Mutating a minibinder against a LuxR-family regulator

The target was a LuxR-family regulatory protein from Actinomycetes, possibly just one domain of it. Its site spanned helices and loops and combined a small hydrophobic patch with charged and polar side chains.

Target sequence: MQRSRTLPEKSLPQPENAAGAVERAREALREAAPGNERVETLTARERDVLALLGERLSNAQIARRLDLVEGTVKGHVSAILSRLGAENRVQAAIVAHEAGLIA

Starting binder, 74 residues: SEAVIDAVFRRAAEIVREPPPESDEELMVAFSEAVVEGYLKVRSEEDRELLRRLAGLDAEEVREALREWLRANQ

This is the structural model for those sequences.
Amino acid sequence: MQRSRTLPEKSLPQPENAAGAVERAREALREAAPGNERVETLTARERDVLALLGERLSNAQIARRLDLVEGTVKGHVSAILSRLGAENRVQAAIVAHEAGLIA
Amino acid sequence: SEAVIDAVFRRAAEIVREPPPESDEELMVAFSEAVVEGYLKVRSEEDRELLRRLAGLDAEEVREALREWLRANQ
């Protein structure tokens, strides 16, 4: 019984069939590119918050900078993480730099 | 390289100071400072990828790794 290797293998992607190979190529391109594609789904205010996450500001500091309450900033951060598929603010901060949001 | 991980936790230890924040948010803000500083300094894609994986640690994992780093370096 010869089964295709489906995953997960950390080292190298394994081509399995045409559909799987195309999807793996798309994932690799997304990982190699800055997070531009997902960042474009953010609202303008969400992009403002993401840029400040990239500058490593706390929620309290972001709130002061944008004249918002901290609870509102927490909501924006949560929405940003969800839209980017980021697990936490540290990953989001890296995405901000990769997307060129920080001068 | 493994020196990159050491540099991140050394910097995180400097930012956090004693005692570490009880708040996960405060801890992760400090950790983001250390990781992003490292990310901006490294030149190789290998080191960038290492830092992206390091960025995936949650607060509990960061606390444990920082605790282990401090023990090993003192």

The binder's second helix ran from target Asn59 and Arg89, past the hydrophobic Val90 and Ile94, to His97 and Glu98. Its third helix and the following loop met target Asn88, Val90, Gln91 and Glu98. All structures and binding changes here came from computational prediction, not measurement. Every mutation was made in the binder, starting from the parent, meaning the best design up to that point.

1. Glu33→Tyr + Gly56→Thr changed a glutamate lying against target Arg56 and a glycine grazing target Glu87, Asn88 and Gln91. Predicted affinity fell sharply, and no reliable binding pose emerged. Threonine may have crowded the end of the third helix, though the tyrosine could also have been responsible.

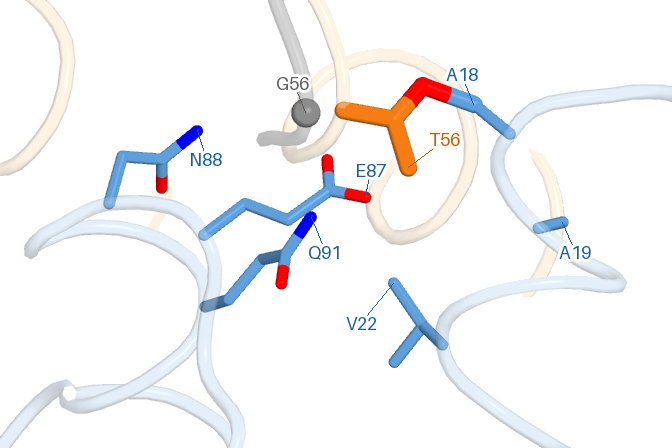
Gly56→Thr near target Glu87, Asn88 and Gln91, with the old residue gray, the new one orange and the target blue. In every panel, a dashed line is a polar contact in that particular model; the text goes by what most predictions agree on, which may be fewer bonds.

2. Leu40→Gln + Leu57→Met replaced a leucine resting on target His97 and a loop leucine with a backbone hydrogen bond to target Asn88. The mutant ranked far worse and could not be placed with confidence. Polar glutamine might cover the histidine ring poorly, but the two effects were not separated.

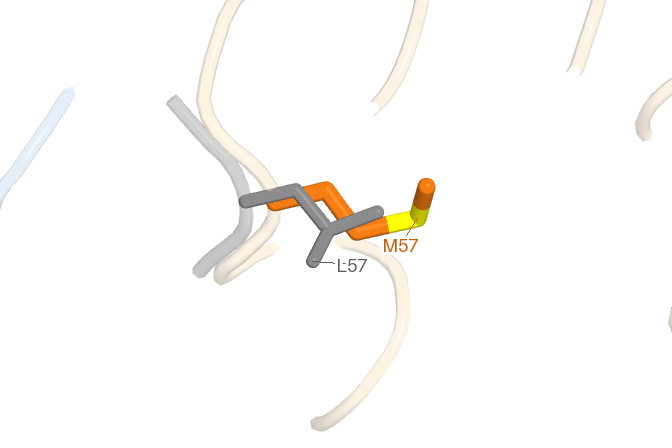
Leu57→Met, with no target residue close enough to draw.

3. Glu25→Gln + Arg52→His altered two salt bridges, to target Arg89 and Glu98 respectively. The calculation strongly disfavored the pair and left the pose uncertain. Both replacements are largely neutral, so lost charge pairing at opposite ends of the site was a plausible cause.

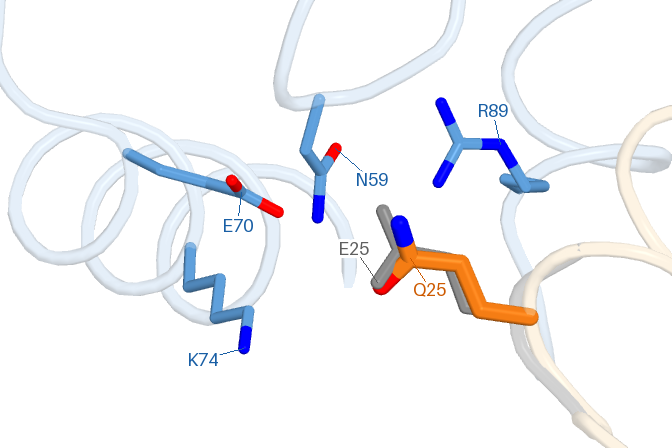
Glu25→Gln laid onto the parent's pose, near target Asn59, Glu70 and Arg89.

4. Val29→Ile + Ser32→Ala modified the second helix, where valine touched target Ser58 and Arg89 and serine touched target Val90. Predicted affinity dropped steeply, with no dependable complex. The mutant only added a carbon and removed a hydroxyl, suggesting that at least one position needed a precise fit.

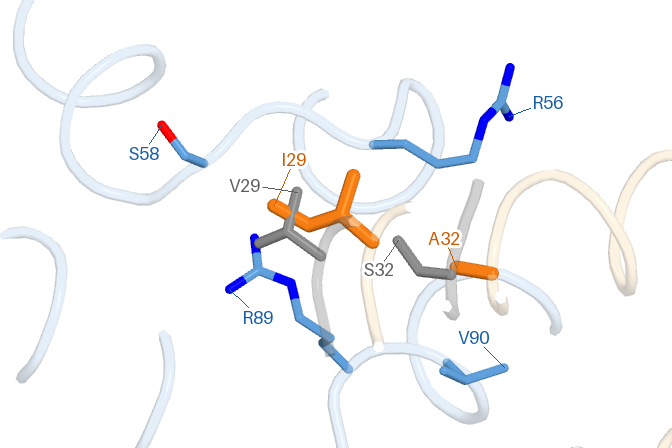
Val29→Ile + Ser32→Ala beside target Arg56, Ser58, Arg89 and Val90.

5. Val36→Ala + Leu51→Gln affected a valine nestled against target Arg56 and His97 and a leucine just reaching target Ile94. This mutant ranked much worse, and its placement was unresolved. Both mutations reduced hydrophobic surface, which may have weakened the interface or the binder's own packing.

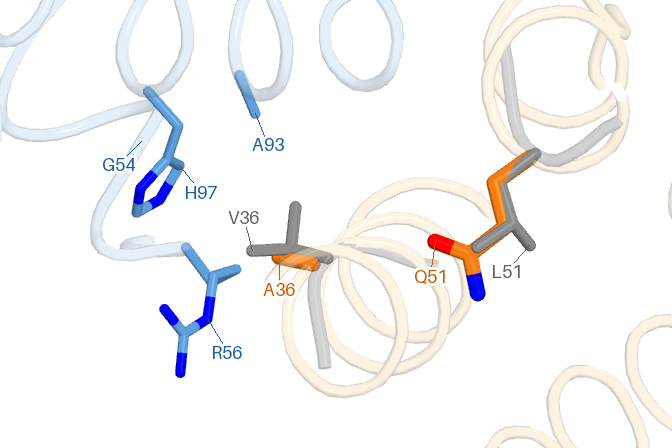
Val36→Ala + Leu51→Gln on the parent's pose, with target Gly54, Arg56, Ala93 and His97.

6. Glu25→Gln came alone this time. The glutamate hydrogen-bonded to target Asn59, including its backbone, and paired with target Arg89, but also sat near the like charge of target Glu70. The mutant was heavily disfavored and had no trustworthy pose. Since glutamine is similar in size, the charge probably contributed more than the repulsion cost.

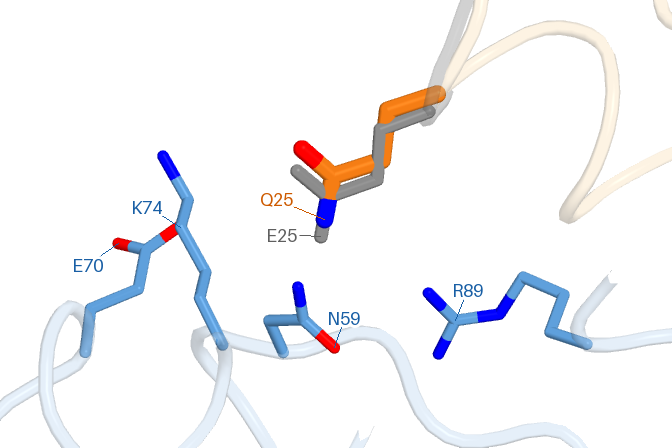
Glu25→Gln overlaid on the parent's pose, beside target Asn59, Glu70, Lys74 and Arg89.

7. Glu25→Lys reversed the charge facing target Asn59, Glu70 and Arg89. Predicted affinity fell far below the parent's, without a settled pose. Lysine could in principle pair with target Glu70, but this result, like the glutamine one, suggested that the site preferred a carboxylate.

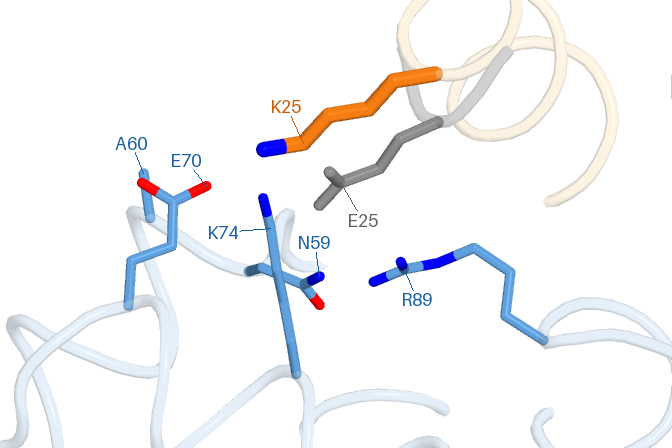
Glu25→Lys on the parent's pose, among target Asn59, Glu70, Lys74 and Arg89.

8. Ala55→Trp + Leu57→Ser changed both residues that made backbone hydrogen bonds to target Asn88; the alanine also sat against target Val90 and Gln91. The pair ranked far worse and gave no convincing complex. Tryptophan may have been too large for so close an approach, although serine's share was unknown.

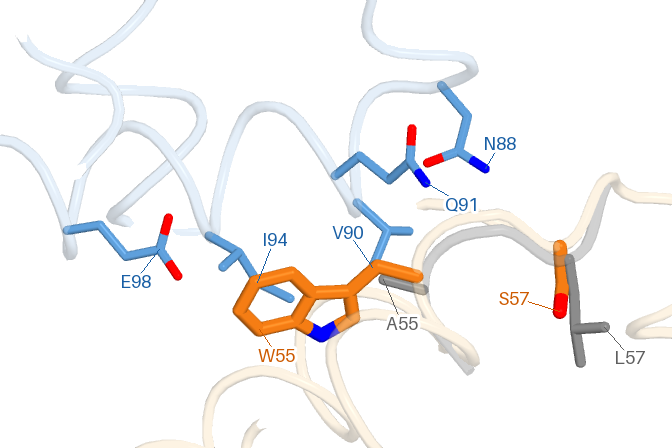
Ala55→Trp + Leu57→Ser on the parent's pose, near target Asn88, Val90, Gln91 and Ile94.

9. Met28→Trp + Tyr39→Glu replaced a methionine touching target Asn88 and Arg89 and a tyrosine that covered target Ile94 and hydrogen-bonded to target Glu98. Predicted affinity plunged, leaving the new contacts undefined. Either a rigid, bulky indole or an acid facing another acid could have accounted for it.

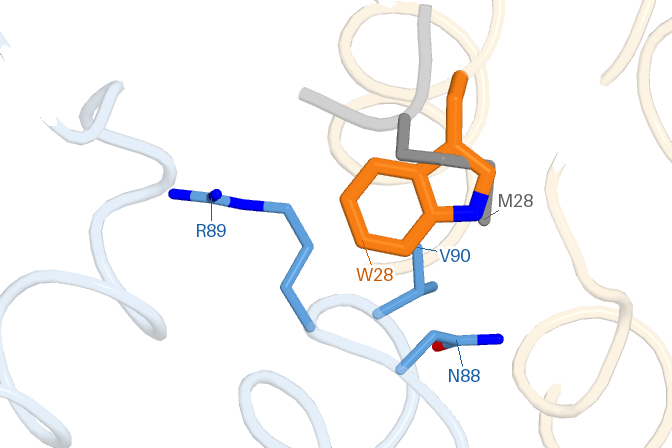
Met28→Trp laid onto the parent's pose, against target Asn88, Arg89 and Val90.

10. Met28→Leu + Val29→Phe exchanged two neighbors that both leaned on target Arg89. The mutant was strongly disfavored, with no reliable placement. Both positions stayed hydrophobic, so shape probably mattered: leucine branches where methionine does not, and phenylalanine needs much more room than valine.

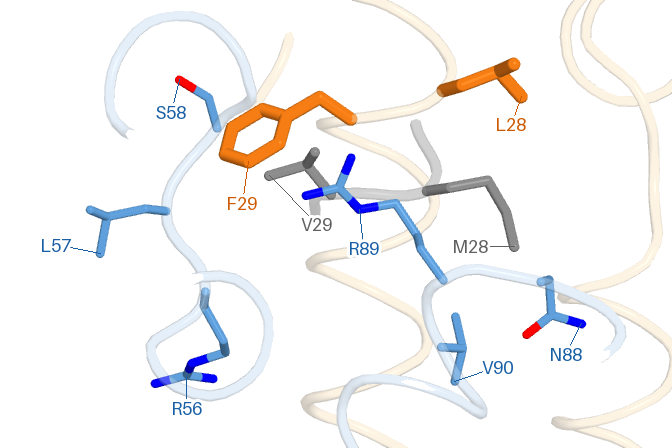
Met28→Leu + Val29→Phe near target Ser58, Asn88, Arg89 and Val90.

11. Arg52→Val + Ala55→Gly changed the salt-bridge partner of target Glu98 and the alanine against target Val90 and Gln91. It ranked much worse than the parent, and its pose was doubtful. Lost contacts could explain this, as could a less stable third helix, since both new residues are poorer helix formers.

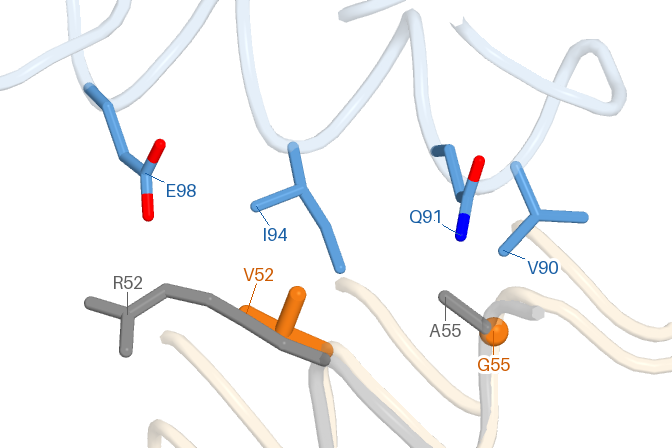
Arg52→Val + Ala55→Gly on the parent's pose, with target Val90, Gln91, Ile94 and Glu98.

12. Glu33→Ser + Ala55→Ile shortened the side chain on target Arg56 and enlarged the one on target Val90 and Gln91. A large fall in predicted affinity followed, with no clear binding mode. Serine may have lacked reach, or branched isoleucine may have pushed the helix away.

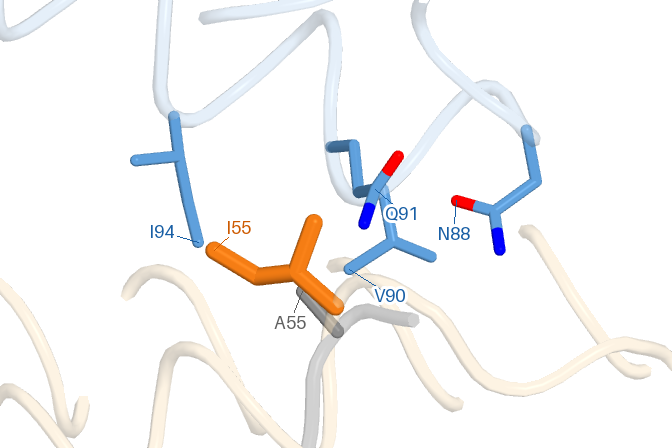
Ala55→Ile overlaid on the parent's pose, beside target Asn88, Val90, Gln91 and Ile94.

13. Leu57→Arg put a charge on the loop residue with a backbone hydrogen bond to target Asn88. Predicted affinity rose, and this mutant became the parent. The backbone bond persisted, and binder Phe31 now touched target Val90. Arginine added no target contact of its own, so the benefit may have come from subtle repacking.

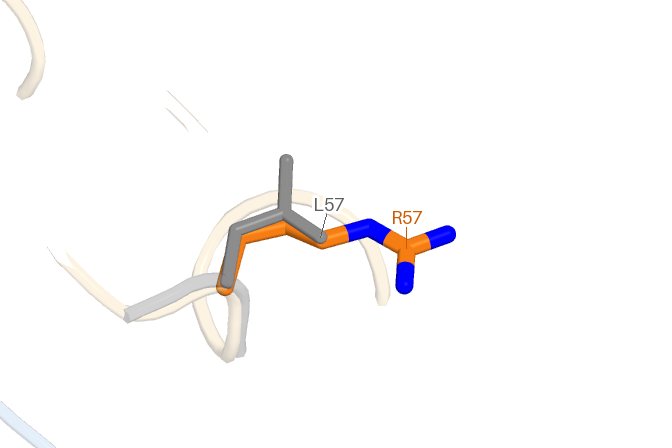
Leu57→Arg, with no target residue within drawing distance.

14. Ser32→Ala, made alone in the new parent, removed the hydroxyl from a residue touching target Val90. It ranked far worse. Alanine kept that contact, and binder Glu33 even gained a salt bridge to target Arg56, so the contacts did not explain the loss. This mutation might also have sufficed to sink mutant 4.

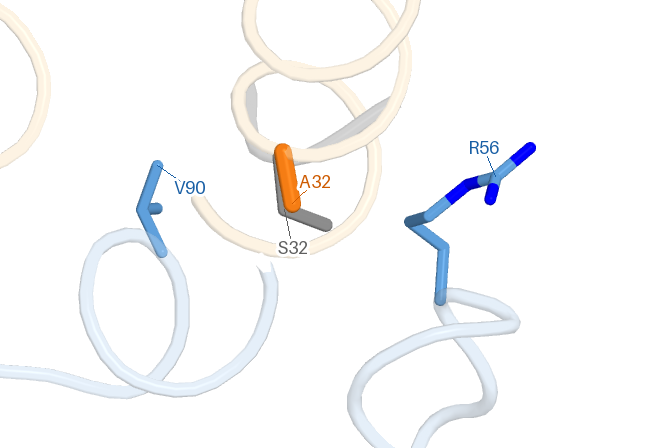
Ser32→Ala with target Arg56 and Val90.

15. Glu33→Thr replaced the glutamate alongside target Arg56. The calculation disfavored it by a wide margin, although threonine still touched the arginine. A long, acidic, helix-friendly side chain probably suited this spot better, consistent with the earlier pairs containing tyrosine or serine here.

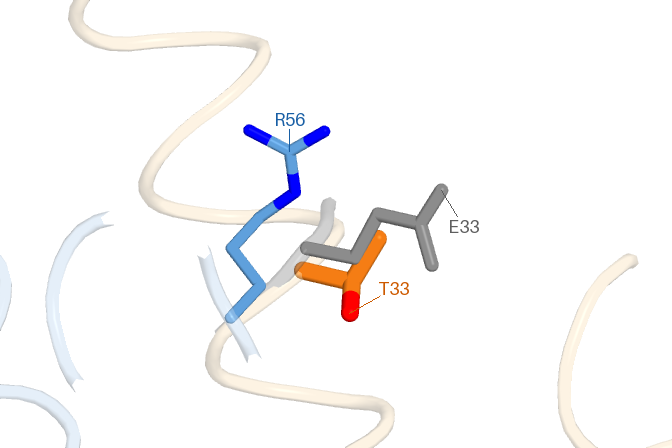
Glu33→Thr next to target Arg56.

16. Glu2→Gly + Glu49→Asn removed acids from the first and third helices, neither in steady contact with the target. The mutant ranked better and became the parent. The new residues made no steady contact either, leaving the gain unexplained at the interface. Reduced negative charge was one possibility, and neither mutation could be credited alone.

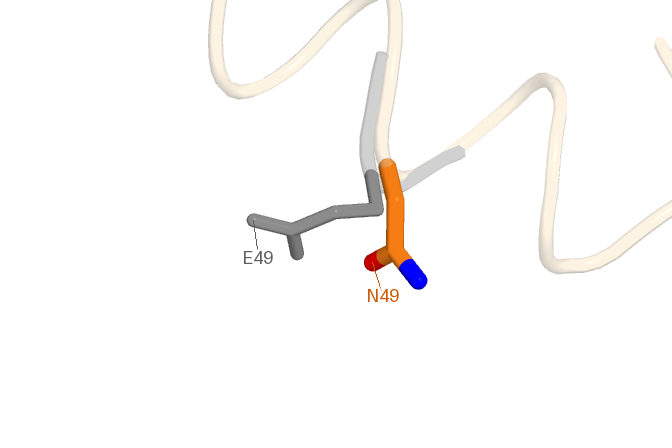
Glu49→Asn, with no target residue near enough to show.

17. Leu51→His + Ala55→Gly altered the leucine brushing target Ile94 and the alanine on target Val90 and Gln91. Predicted affinity fell greatly, and no credible pose remained. Every mutant that replaced binder Ala55 had fared badly, suggesting that a methyl group fitted best, though each had carried a second mutation.

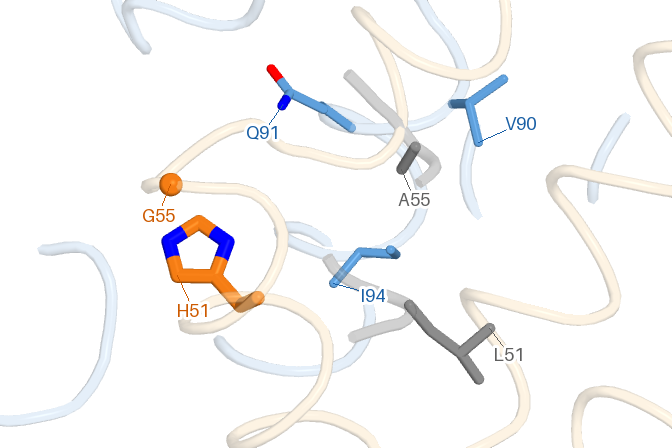
Leu51→His + Ala55→Gly on the parent's pose, near target Val90, Gln91 and Ile94.

18. Asp58→Ser + Leu70→Arg changed a loop residue and a fourth-helix residue, both without lasting target contacts. The pair was favored by the calculation and was kept. Neither replacement steadily engaged the target, so any effect was presumably indirect, perhaps through loop geometry or a further drop in negative charge.

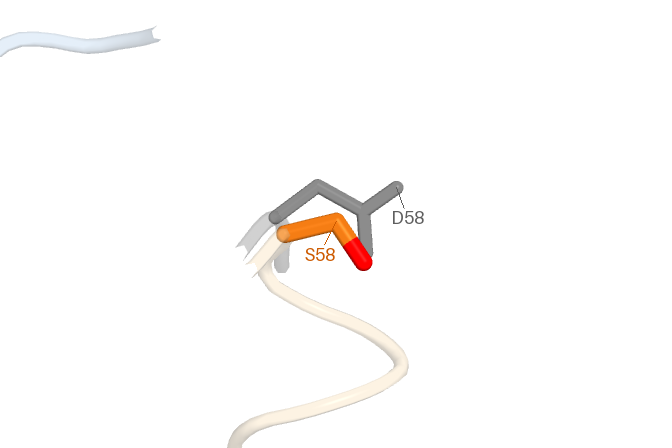
Asp58→Ser, with no target residue close enough to appear.

The best design was mutant 18, which carried Glu2→Gly + Glu49→Asn + Leu57→Arg + Asp58→Ser + Leu70→Arg. It ranked far better than the start and had a confidently predicted interface. Most original contacts survived. Binder Glu33 now formed a salt bridge with target Arg56, binder Arg52 added a backbone hydrogen bond to target Gln91, and binder Met28 touched target Val90 in place of Asn88. Binder Phe31 was no longer among the contacts.

Final sequence: SGAVIDAVFRRAAEIVREPPPESDEELMVAFSEAVVEGYLKVRSEEDRNLLRRLAGRSAEEVREALREWRRANQ

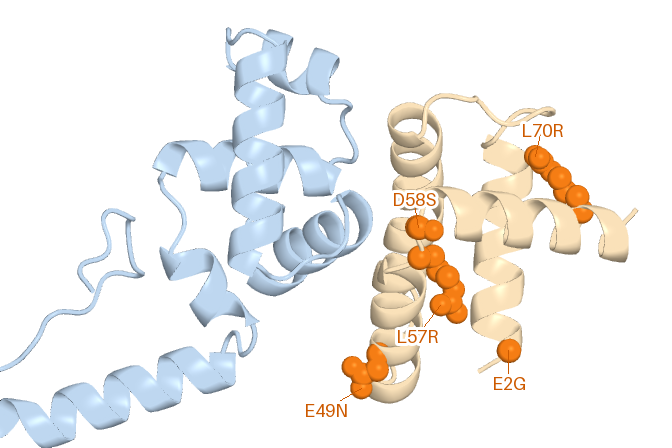
The final complex, with the target pale blue, the binder pale orange and the side chains that differ from the start as orange spheres.

For this target, the predictions favored a close-fitting helical face bordered by complementary charges. Single mutations gave the clearest support to three binder residues: acidic Glu25 against target Asn59 and Arg89, small polar Ser32 on target Val90, and acidic Glu33 beside target Arg56.

Contacts and paired mutations argued less directly for keeping the binder's hydrophobic Met28, Val29, Val36 and Leu40, its aromatic Tyr39 and basic Arg52 facing target Glu98, and its small Ala55. Binder Val35 also touched target Val90 but was never varied. Binder position 57 bonded through the backbone and accepted arginine.

The calculation disfavored neutralizing or reversing the binder's interface charges, as well as mutants that resized its closely packed side chains. It favored keeping that face intact and mutating outside it. Every accepted mutant also made the binder less negative, although charge was never isolated as the cause.